# Mutating a nanobody against an acyl-ACP thioesterase

An arginine on a loop of the Oscillospiraceae acyl-ACP thioesterase, our target, meets the starting nanobody in several ways at once: through a salt bridge, backbone hydrogen bonds and contact with an aromatic ring.

Target: MTDNKLDEYSRSLRIPVYDVGPKNLLKFGSALRLVQETSEQHLNVLHIGYEAYRAEGFVFFIISTRVKLLRLPEHGEPVTVKTHPRGRGGAQFYRDFKFYDADRNLIIDVMQTTVLADAETHKVQLPQNLYKYGVFKDYPVEKEERISRIGVNRELPFAGERQVYYSDLDANGHVNNSVYGDIFVDFLPGGVKEESLKEVCITYINETEPGDKLKIYSEEKNGRVSMYGVNKNGNSFAATAMF

Starting nanobody: DVQLVESGGGLVQAGGSLRVSCAASGRTFSIYGMGWFRQAPGKEREFVAAISGFGGGTYYADSVKGRFTISRDSAKNTVYLQMNSLKPEDTAVYYCAAAGFLSIHFTGLDDFYDYWGQGTQVTVSS

Computed backbone of the complex, before any changes:
């Protein structure tokens, strides 16, 4: 089996009321949650979903997400999310997610990278048996198409602290990666301006554990935001954005 | 950009000790995760040790645990690899690498390091 039906997945939904903010627009963190769920549903259709890959001793580490925002949809708006794998750049597998409105206009364009690892040792795995299902591709991603690692490489001003609560945690017992999207928006310099975001890149570095807190550092210069968080394990996430 | 310069390589007898250093320039040193990798002739580059930024921990390949110690001196913008109980199998070019943000799960993956030094040769004679 080599075909694009197995390596492409699409789902349609209406934007739920709890996924929009005070401006009636899909929250950035909610867009990341849709990405996560769409990926999981693709694996489930292939019978290699969460329970199956855990039983095989694998864990996926989401490494980077690049989100290009053309428009945020509103509550109740029908949206179609499509996903397909692109290939591999080093140890990282690339996957696209594209959000379309009811008129089939692209509104959100996402590229995400993952590393597949042994659940106990965290040793990197190349899952040759899974390539045939279309979830991963082993052909190279061109360097120009790869997500650049976050370029925040200087100390940034302190922006505040964010306590971890139970509602931040997922089934793995750590802060769900999509929560960093909510944190990113909450700590934007100059206030919340989700509707003005054009591009956001997030790198997920070290998990944040129950009971911990994040120290957030951020700065805006020349229409660009740089941000990183620090937990007891070191850097938790880093992000850059353009307006 | 960060420039990384290794030093301290050389020839040493098996059972001996050697310390290699990596001086970092150009950027605030304290935020970088720093790693050491090594490459023997005809082999792939392999992870040796890493030290997290922001006061995080240290990490070691199984082959060097208990023998090698990574440390950093932020005042000198320098990371050190103290190598004790050296074996001929430790013979390699040792590379220093820096990551703007180091994952504790993937300290051994090359593509997670943004800056690399030119390497310093360590030769362990039997």
């Amino acid at each position: 089996m080599t075909d694009n039906k197995l390596d492409e997945y699409s789902r349609s939904l209406r934007i739920p009321v709890y996924d929009v903010g005070p401006k009636n627009l899909l929250k950035f963190g909610s867009a990341l949650r849709l990405v996560q769920e769409t990926s999981e549903q693709h694996l489930n259709v292939l019978h290699i979903g969460y329970e199956a890959y855990r039983a095989e001793g694998f864990v996926f580490f989401i490494i980077s997400t690049r989100v290009k925002l053309l428009r945020l949809p509103e509550h109740g708006e029908p949206v179609t999310v499509k996903t397909h794998p692109r290939g591999r750049g080093g140890a990282q597998f690339y996957r696209d997610f594209k959000f379309y409105d009811a008129d089939r206009n692209l509104i959100i364009d996402v590229m995400q990278t993952t590393v597949l690892a042994d659940a106990e040792t965290h040793k990197v795995q190349l899952p040759q048996n899974l390539y045939k299902y279309g979830v991963f591709k082993d052909y190279p991603v061109e360097k120009e198409e790869r997500i650049s690692r976050i370029g925040v490489n200087r100390e940034l001003p302190f922006a505040g602290e964010r306590q971890v609560y139970y509602s931040d945690l997922d089934a793995n017992g750590h802060v769900n990666n999509s929560v960093y999207g909510d944190i990113f928006v909450d700590f934007l310099p100059g206030g919340v301006k989700e509707e003005s975001l054009k591009e956001v890149c997030i790198t997920y570095i070290n998990e944040t554990e129950p009971g911990d807190k994040l120290k957030i550092y951020s700065e805006e210069k020349n229409g660009r935001v740089s941000m990183y968080g620090v937990n007891k394990n070191g850097n938790s996430f880093a992000a850059t954005a353009m307006f | 950009d960060v420039q990384l310069v290794e030093s301290g390589g050389g020839l040493v007898q098996a059972g001996g000790s050697l310390r290699v250093s990596c001086a970092a320039s150009g950027r605030t040193f304290s935020i970088y995760g720093m790693g050491w990798f090594r490459q023997a002739p005809g082999k792939e580059r392999e992870f040796v040790a890493a030290i997290s930024g922001f006061g995080g921990g240290t990490y070691y390949a199984d082959s060097v645990k208990g023998r090698f110690t990574i440390s950093r001196d932020s005042a000198k913008n320098t990371v050190y690899l103290q190598m004790n109980s050296l074996k001929p199998e430790d013979t390699a070019v040792y590379y220093c690498a820096a990551a703007g943000f180091l994952s504790i799960h993937f300290t051994g993956l090359d593509d997670f390091y943004d800056y690399w030094g030119q390497g310093t040769q360590v030769t362990v004679s039997s």

Every structure and binding effect here is a computed, presumably reasonable guess rather than a measurement. Residues are numbered sequentially along each chain, not by an antibody scheme. All mutations are in the nanobody, and each variant is built from and compared with the incumbent, the best design so far.

## Variant 1

In CDR3, Ile104 hydrogen-bonds through its backbone to target Asn206, while Asp111 bonds to target Ala91 and Arg149. Is binding gained or reduced with I104L+D111N?

Prediction: Reduced. The variant has no reliable placement, so its contacts are unknown. Losing the charge at 111 is one possible cause.

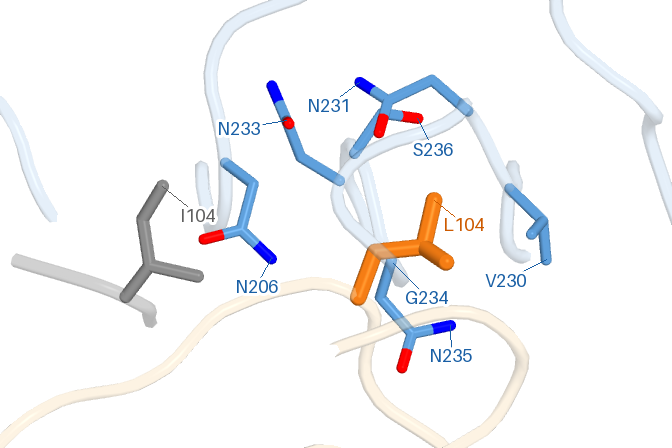
I104L overlaid on the incumbent's pose near target Asn206 and Asn233, with the old side chain gray, the new one orange and target residues blue. In every panel, a dashed line is a polar contact in that particular model; the discussion ignores those that don't recur across predictions.

## Variant 2

Besides Ile104, this variant changes Phe106, which rests against target Phe61, Ile63 and Val115, and Asp114, which pairs with target Arg149. Is the interaction likely to be reinforced by I104P+F106N+D114N?

Prediction: No, likely undermined. No dependable pose emerges. Proline cannot donate a backbone hydrogen bond, and the asparagines remove a ring and a charge; any of these could matter.

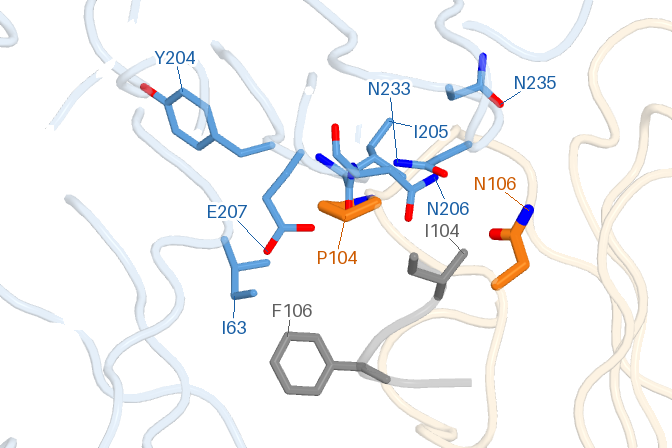
F106N and I104P overlaid on the incumbent's pose near target Ile63 and Asn206.

## Variant 3

Asp111 bonds to the backbone of target Ala91, and CDR3's Tyr115 grazes target Asn153. Is D111V+Y115E something I'd regret ordering?

Prediction: Probably; modelled binding gets worse. The geometry is uncertain, but valine's side chain cannot hydrogen-bond, which may contribute.

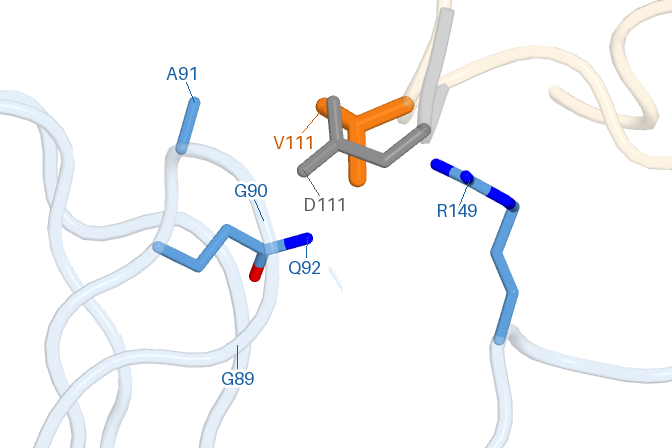
D111V overlaid on the incumbent's pose near target Ala91 and Arg149.

## Variant 4

CDR2's Phe54 lies against target Tyr228, Val230 and Asn235, while the backbones of Leu102 and Ile104 bond to target Asn206. How does F54D+L102F+I104T bind compared with the incumbent?

Prediction: More weakly. Its position is unresolved. A carboxylate plausibly suits Phe54's largely nonpolar patch poorly, though the other mutations may share the blame.

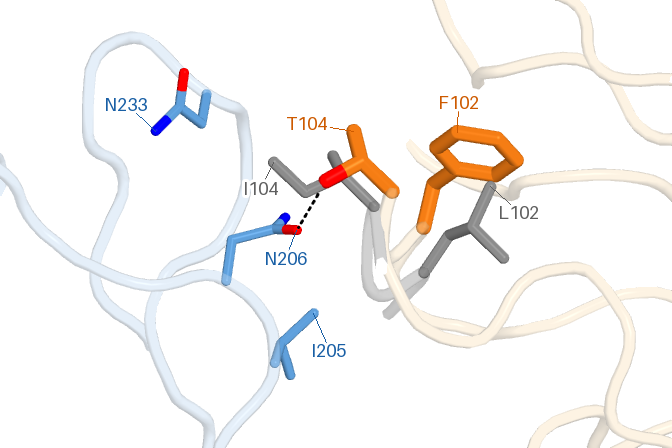
I104T and L102F beside target Ile205 and Asn206.

## Variant 5

CDR3's Phe112 contacts target Ile63, Gln92, Val115 and Arg149, and Asp114 forms a salt bridge with that arginine. Does F112H+D114F leave binding increased, decreased or unchanged?

Prediction: Decreased. The new contacts cannot be trusted, but a more polar ring at 112 and no charge at 114 are both plausible costs.

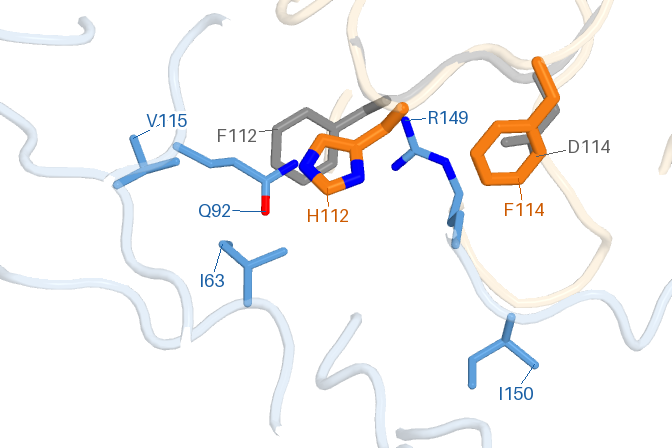
F112H and D114F overlaid on the incumbent's pose near target Ile63 and Arg149.

## Variant 6

In CDR1, Ile31 touches target Arg154 and Tyr32 touches target Asn153; CDR2's Ser52 has no regular partner. Is binding gained or reduced with I31L+Y32G+S52F?

Prediction: Reduced. No clear binding mode appears. Glycine may loosen CDR1, or phenylalanine may crowd CDR2.

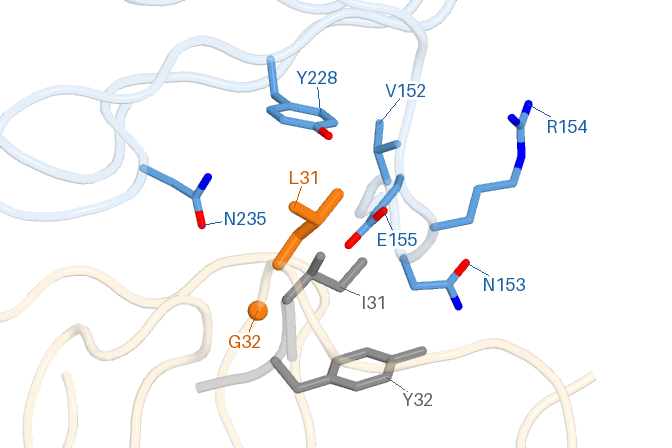
I31L and Y32G beside target Asn153 and Arg154.

## Variant 7

Phe112 leans on target Ile63 and Val115, while its neighbor Tyr113 only brushes target Arg149. Is F112E+Y113W likely to reinforce the interaction?

Prediction: No, likely to undermine it. The pose is doubtful, but a charge beside those hydrophobic residues is probably unfavorable.

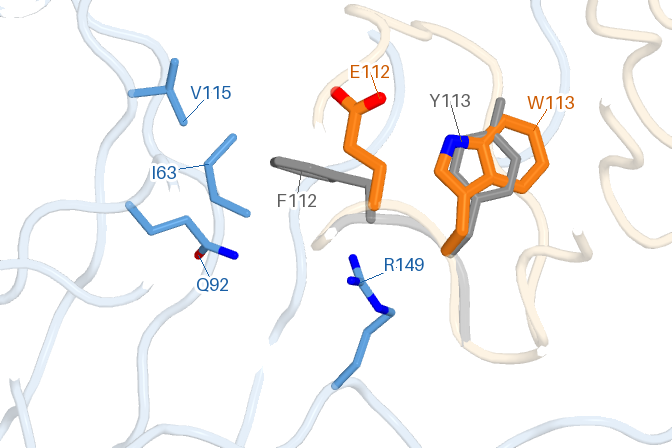
F112E and Y113W overlaid on the incumbent's pose near target Ile63, Val115 and Arg149.

## Variant 8

CDR3's Ser103 bonds to the backbone of target Ile205, and Phe112 sits by target Gln92 and Val115. Would I regret ordering S103E+F112Y?

Prediction: Probably; binding is expected to worsen. Without a credible pose, glutamate's length and charge cannot be weighed against tyrosine's added hydroxyl.

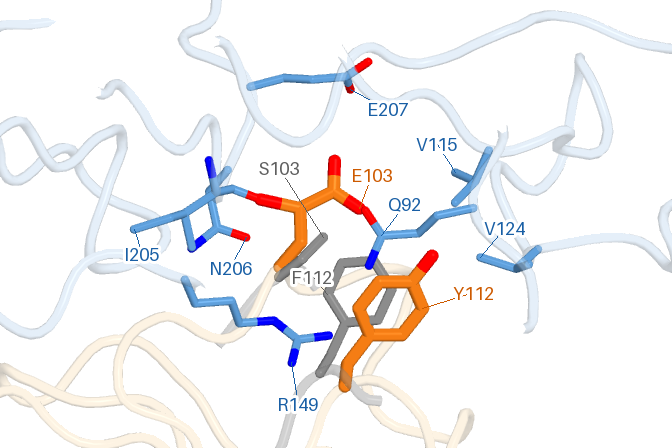
F112Y and S103E with target Gln92, Val115 and Ile205.

## Variant 9

Phe106 and Phe112 share target Ile63 and Val115, whereas Ser52 makes no lasting contact. How does S52W+F106I+F112I bind relative to the incumbent?

Prediction: More weakly. Its placement is unreliable. Isoleucine is still hydrophobic, so ring shape may matter, although the bulky tryptophan clouds that inference.

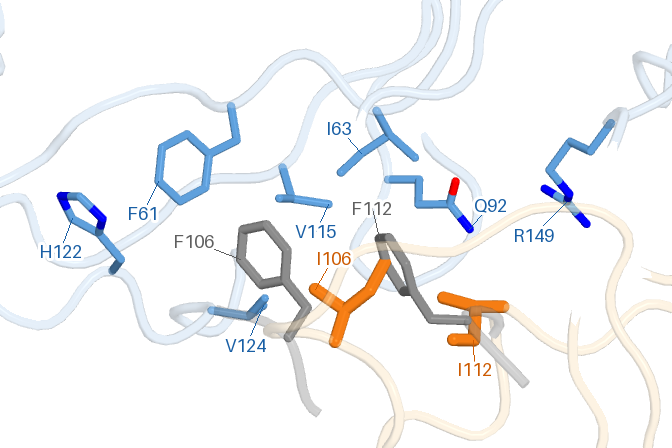
F106I and F112I with target Phe61, Ile63 and Val115.

## Variant 10

Phe54 covers target Tyr228 and Val230, and CDR3's Leu109 touches target Ala91 and Val124. Is binding increased, decreased or unchanged by F54E+L109G?

Prediction: Decreased. The complex is poorly defined. Both mutations remove nonpolar surface, a likely cost.

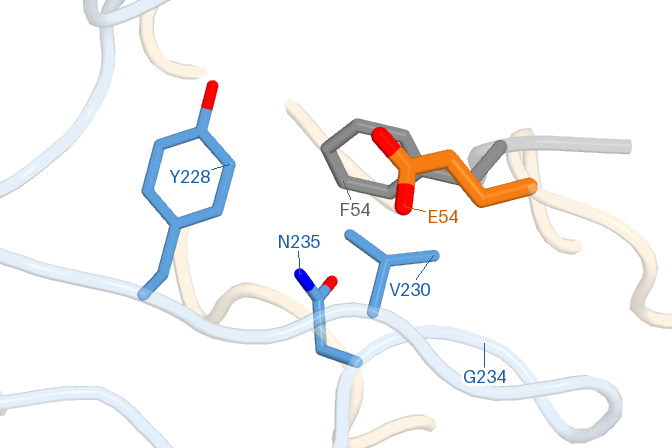
F54E overlaid on the incumbent's pose near target Tyr228 and Val230.

## Variant 11

Phe54 and Leu109 make those same contacts, and Tyr113 skims target Arg149. Is binding gained or reduced with F54V+L109F+Y113G?

Prediction: Reduced, so the starting design remains the incumbent. No convincing pose results. Valine may be too small to replace the ring at 54, but its effect is not isolated.

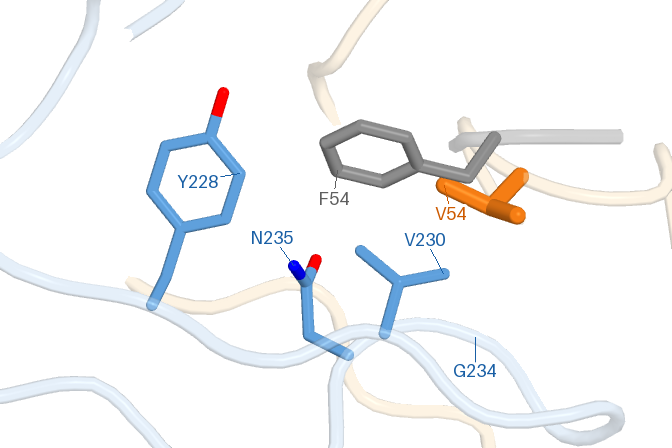
F54V overlaid on the incumbent's pose near target Tyr228, Val230 and Asn235.

## Variant 12

CDR3's His105 touches target Phe61 and hydrogen-bonds to target His122 and Glu207; Ser52 lacks a stable partner. Is the interaction likely to be reinforced by S52N+H105R?

Prediction: Yes, likely reinforced, and both mutations carry forward. Arg105 keeps the Phe61 and His122 contacts and forms a salt bridge with Glu207. Elsewhere, Asp111 gains contact with target Gly90, and Ser103 loses its packing against target Ile205. The charge pair is the likeliest explanation, since Asn52 makes no steady contact here, though it could help indirectly.

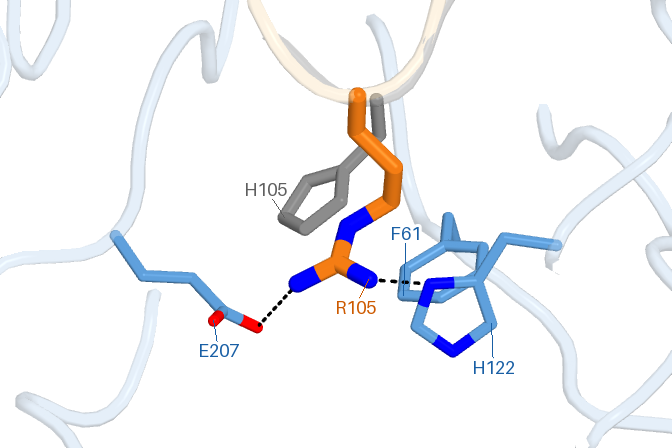
H105R with target Phe61, His122 and Glu207.

## Variant 13

CDR3's Gly100 has no consistent contact, and Leu109 rests on target Ala91 and Val124. Is G100Q+L109Y an order I'd regret?

Prediction: No, computed binding improves, and this becomes the incumbent. Gln100 hydrogen-bonds to the backbone of target Val152. Tyr109 still touches target Val124 and now bonds to its backbone too. Both side chains seem long enough to reach main-chain polar groups, and either could supply the gain.

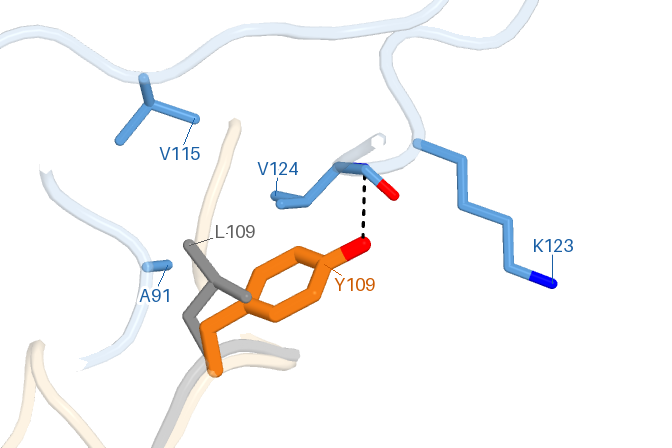
L109Y beside target Ala91 and Val124.

## Variant 14

CDR1's Thr28 now only grazes target Asn153, Arg154 and Glu155. Ile104 touches target Asn206 and Asn233, and Asp111 touches target Gly90 and Ala91. How does T28Y+I104L+D111E bind compared with the incumbent?

Prediction: Far more tightly, and all three mutations are kept. Glu111 retains aspartate's contacts and adds a hydrogen bond to target Gln92 and a backbone bond to target Arg149. Leu104 reproduces isoleucine's contacts. Tyr28 has no steady partner, but binder Phe29 now lies along target Asn153 to Glu155. Ser30 loses its bond to target Glu155, and Asp114 its packing against target Arg149.

Glutamate's extra reach and a rearranged CDR1 may both contribute. Leucine's presence here also suggests that D111N is the liability in variant 1, although the background differs.

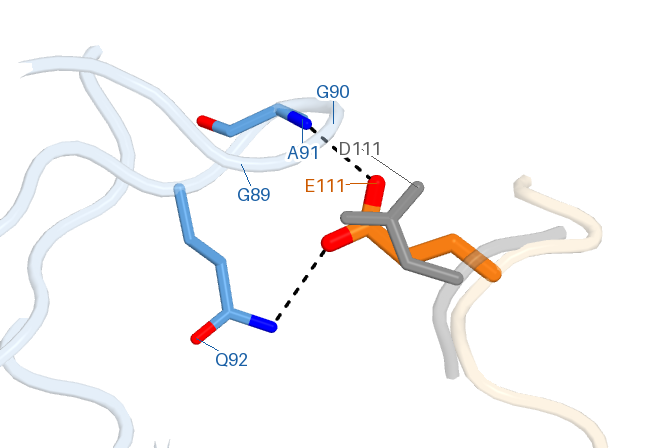
D111E beside target Gly90, Ala91 and Gln92.

## Variant 15

Arg105 pairs with target Glu207, Phe106 nestles among target Phe61, Ile63, Val115 and Val124, and CDR2's Gly56 has no regular contact. Does G56S+R105H+F106S leave binding increased, decreased or unchanged?

Prediction: Decreased, so the incumbent stays. The pose shifts, altering CDR1's contacts. His105 hydrogen-bonds to Glu207 but loses the salt bridge and the contact with target His122. Ser106 only brushes Ile63, and Ser56 skims target Asn233. Lost charge pairing and lost hydrophobic contact probably both count.

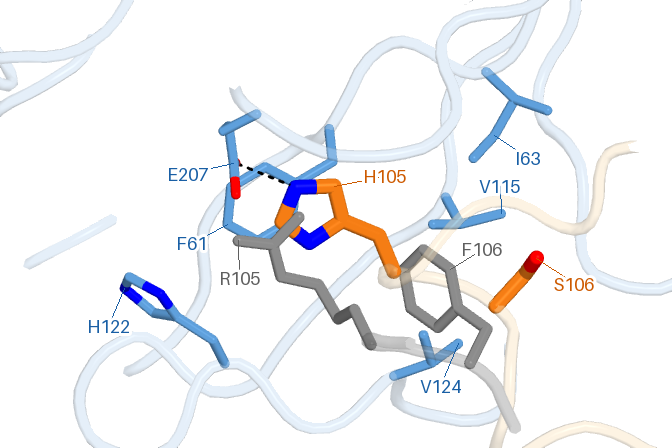
R105H and F106S with target Phe61, Ile63 and Glu207.

## Variant 16

Arg105 engages target Phe61, His122 and Glu207, while neither Gly56 nor CDR3's Gly108 has a lasting partner. Is binding gained or reduced with G56S+R105H+G108N?

Prediction: Greatly reduced, and nothing carries forward. His105 keeps the same partners but lacks the salt bridge, and Ser56 and Asn108 find no steady contact. Binder Arg27 and Phe112 lose their packing against target Asn153 and Ile63, respectively, while Ser103 gains a bond to the backbone of target Ile205. The missing charge probably matters, but the contacts do not explain why the drop exceeds that of variant 15.

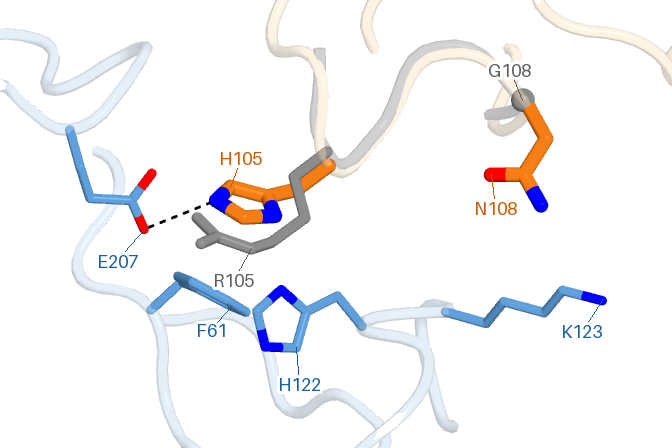
R105H and G108N with target Phe61, His122 and Glu207.

## What this target wants

The best design is variant 14, predicted to bind far better than the start, with moderate confidence in its interface. It carries T28Y+S52N+G100Q+I104L+H105R+L109Y+D111E.

Final nanobody: DVQLVESGGGLVQAGGSLRVSCAASGRYFSIYGMGWFRQAPGKEREFVAAINGFGGGTYYADSVKGRFTISRDSAKNTVYLQMNSLKPEDTAVYYCAAAQFLSLRFTGYDEFYDYWGQGTQVTVSS

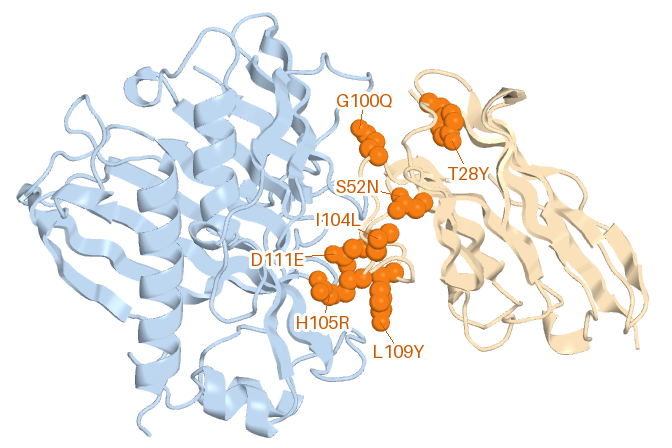
The final complex, with the target pale blue, the nanobody pale orange and the mutated side chains as orange spheres.

The predictions favor an interface carried mainly by CDR3, though no mutation is tested alone. They favor aromatic rings on the nonpolar patches: Phe106 and Phe112 around target Ile63, and CDR2's Phe54 on target Val230. Phe101, never mutated, sits among target Ile150, Val152, Ile205 and Tyr228.

Around these rings, they favor a positive Arg105 facing target Glu207, an acidic Asp114 facing target Arg149, and a long acidic Glu111 reaching target Ala91 and Gln92. Gln100 and Tyr109 supply hydrogen bonds to the target's backbone, while the backbones of Leu102 and Leu104 hold target Asn206.

The predictions disfavor variants that replace the interface phenylalanines, return histidine to 105, or remove the negative charge at 111 or 114.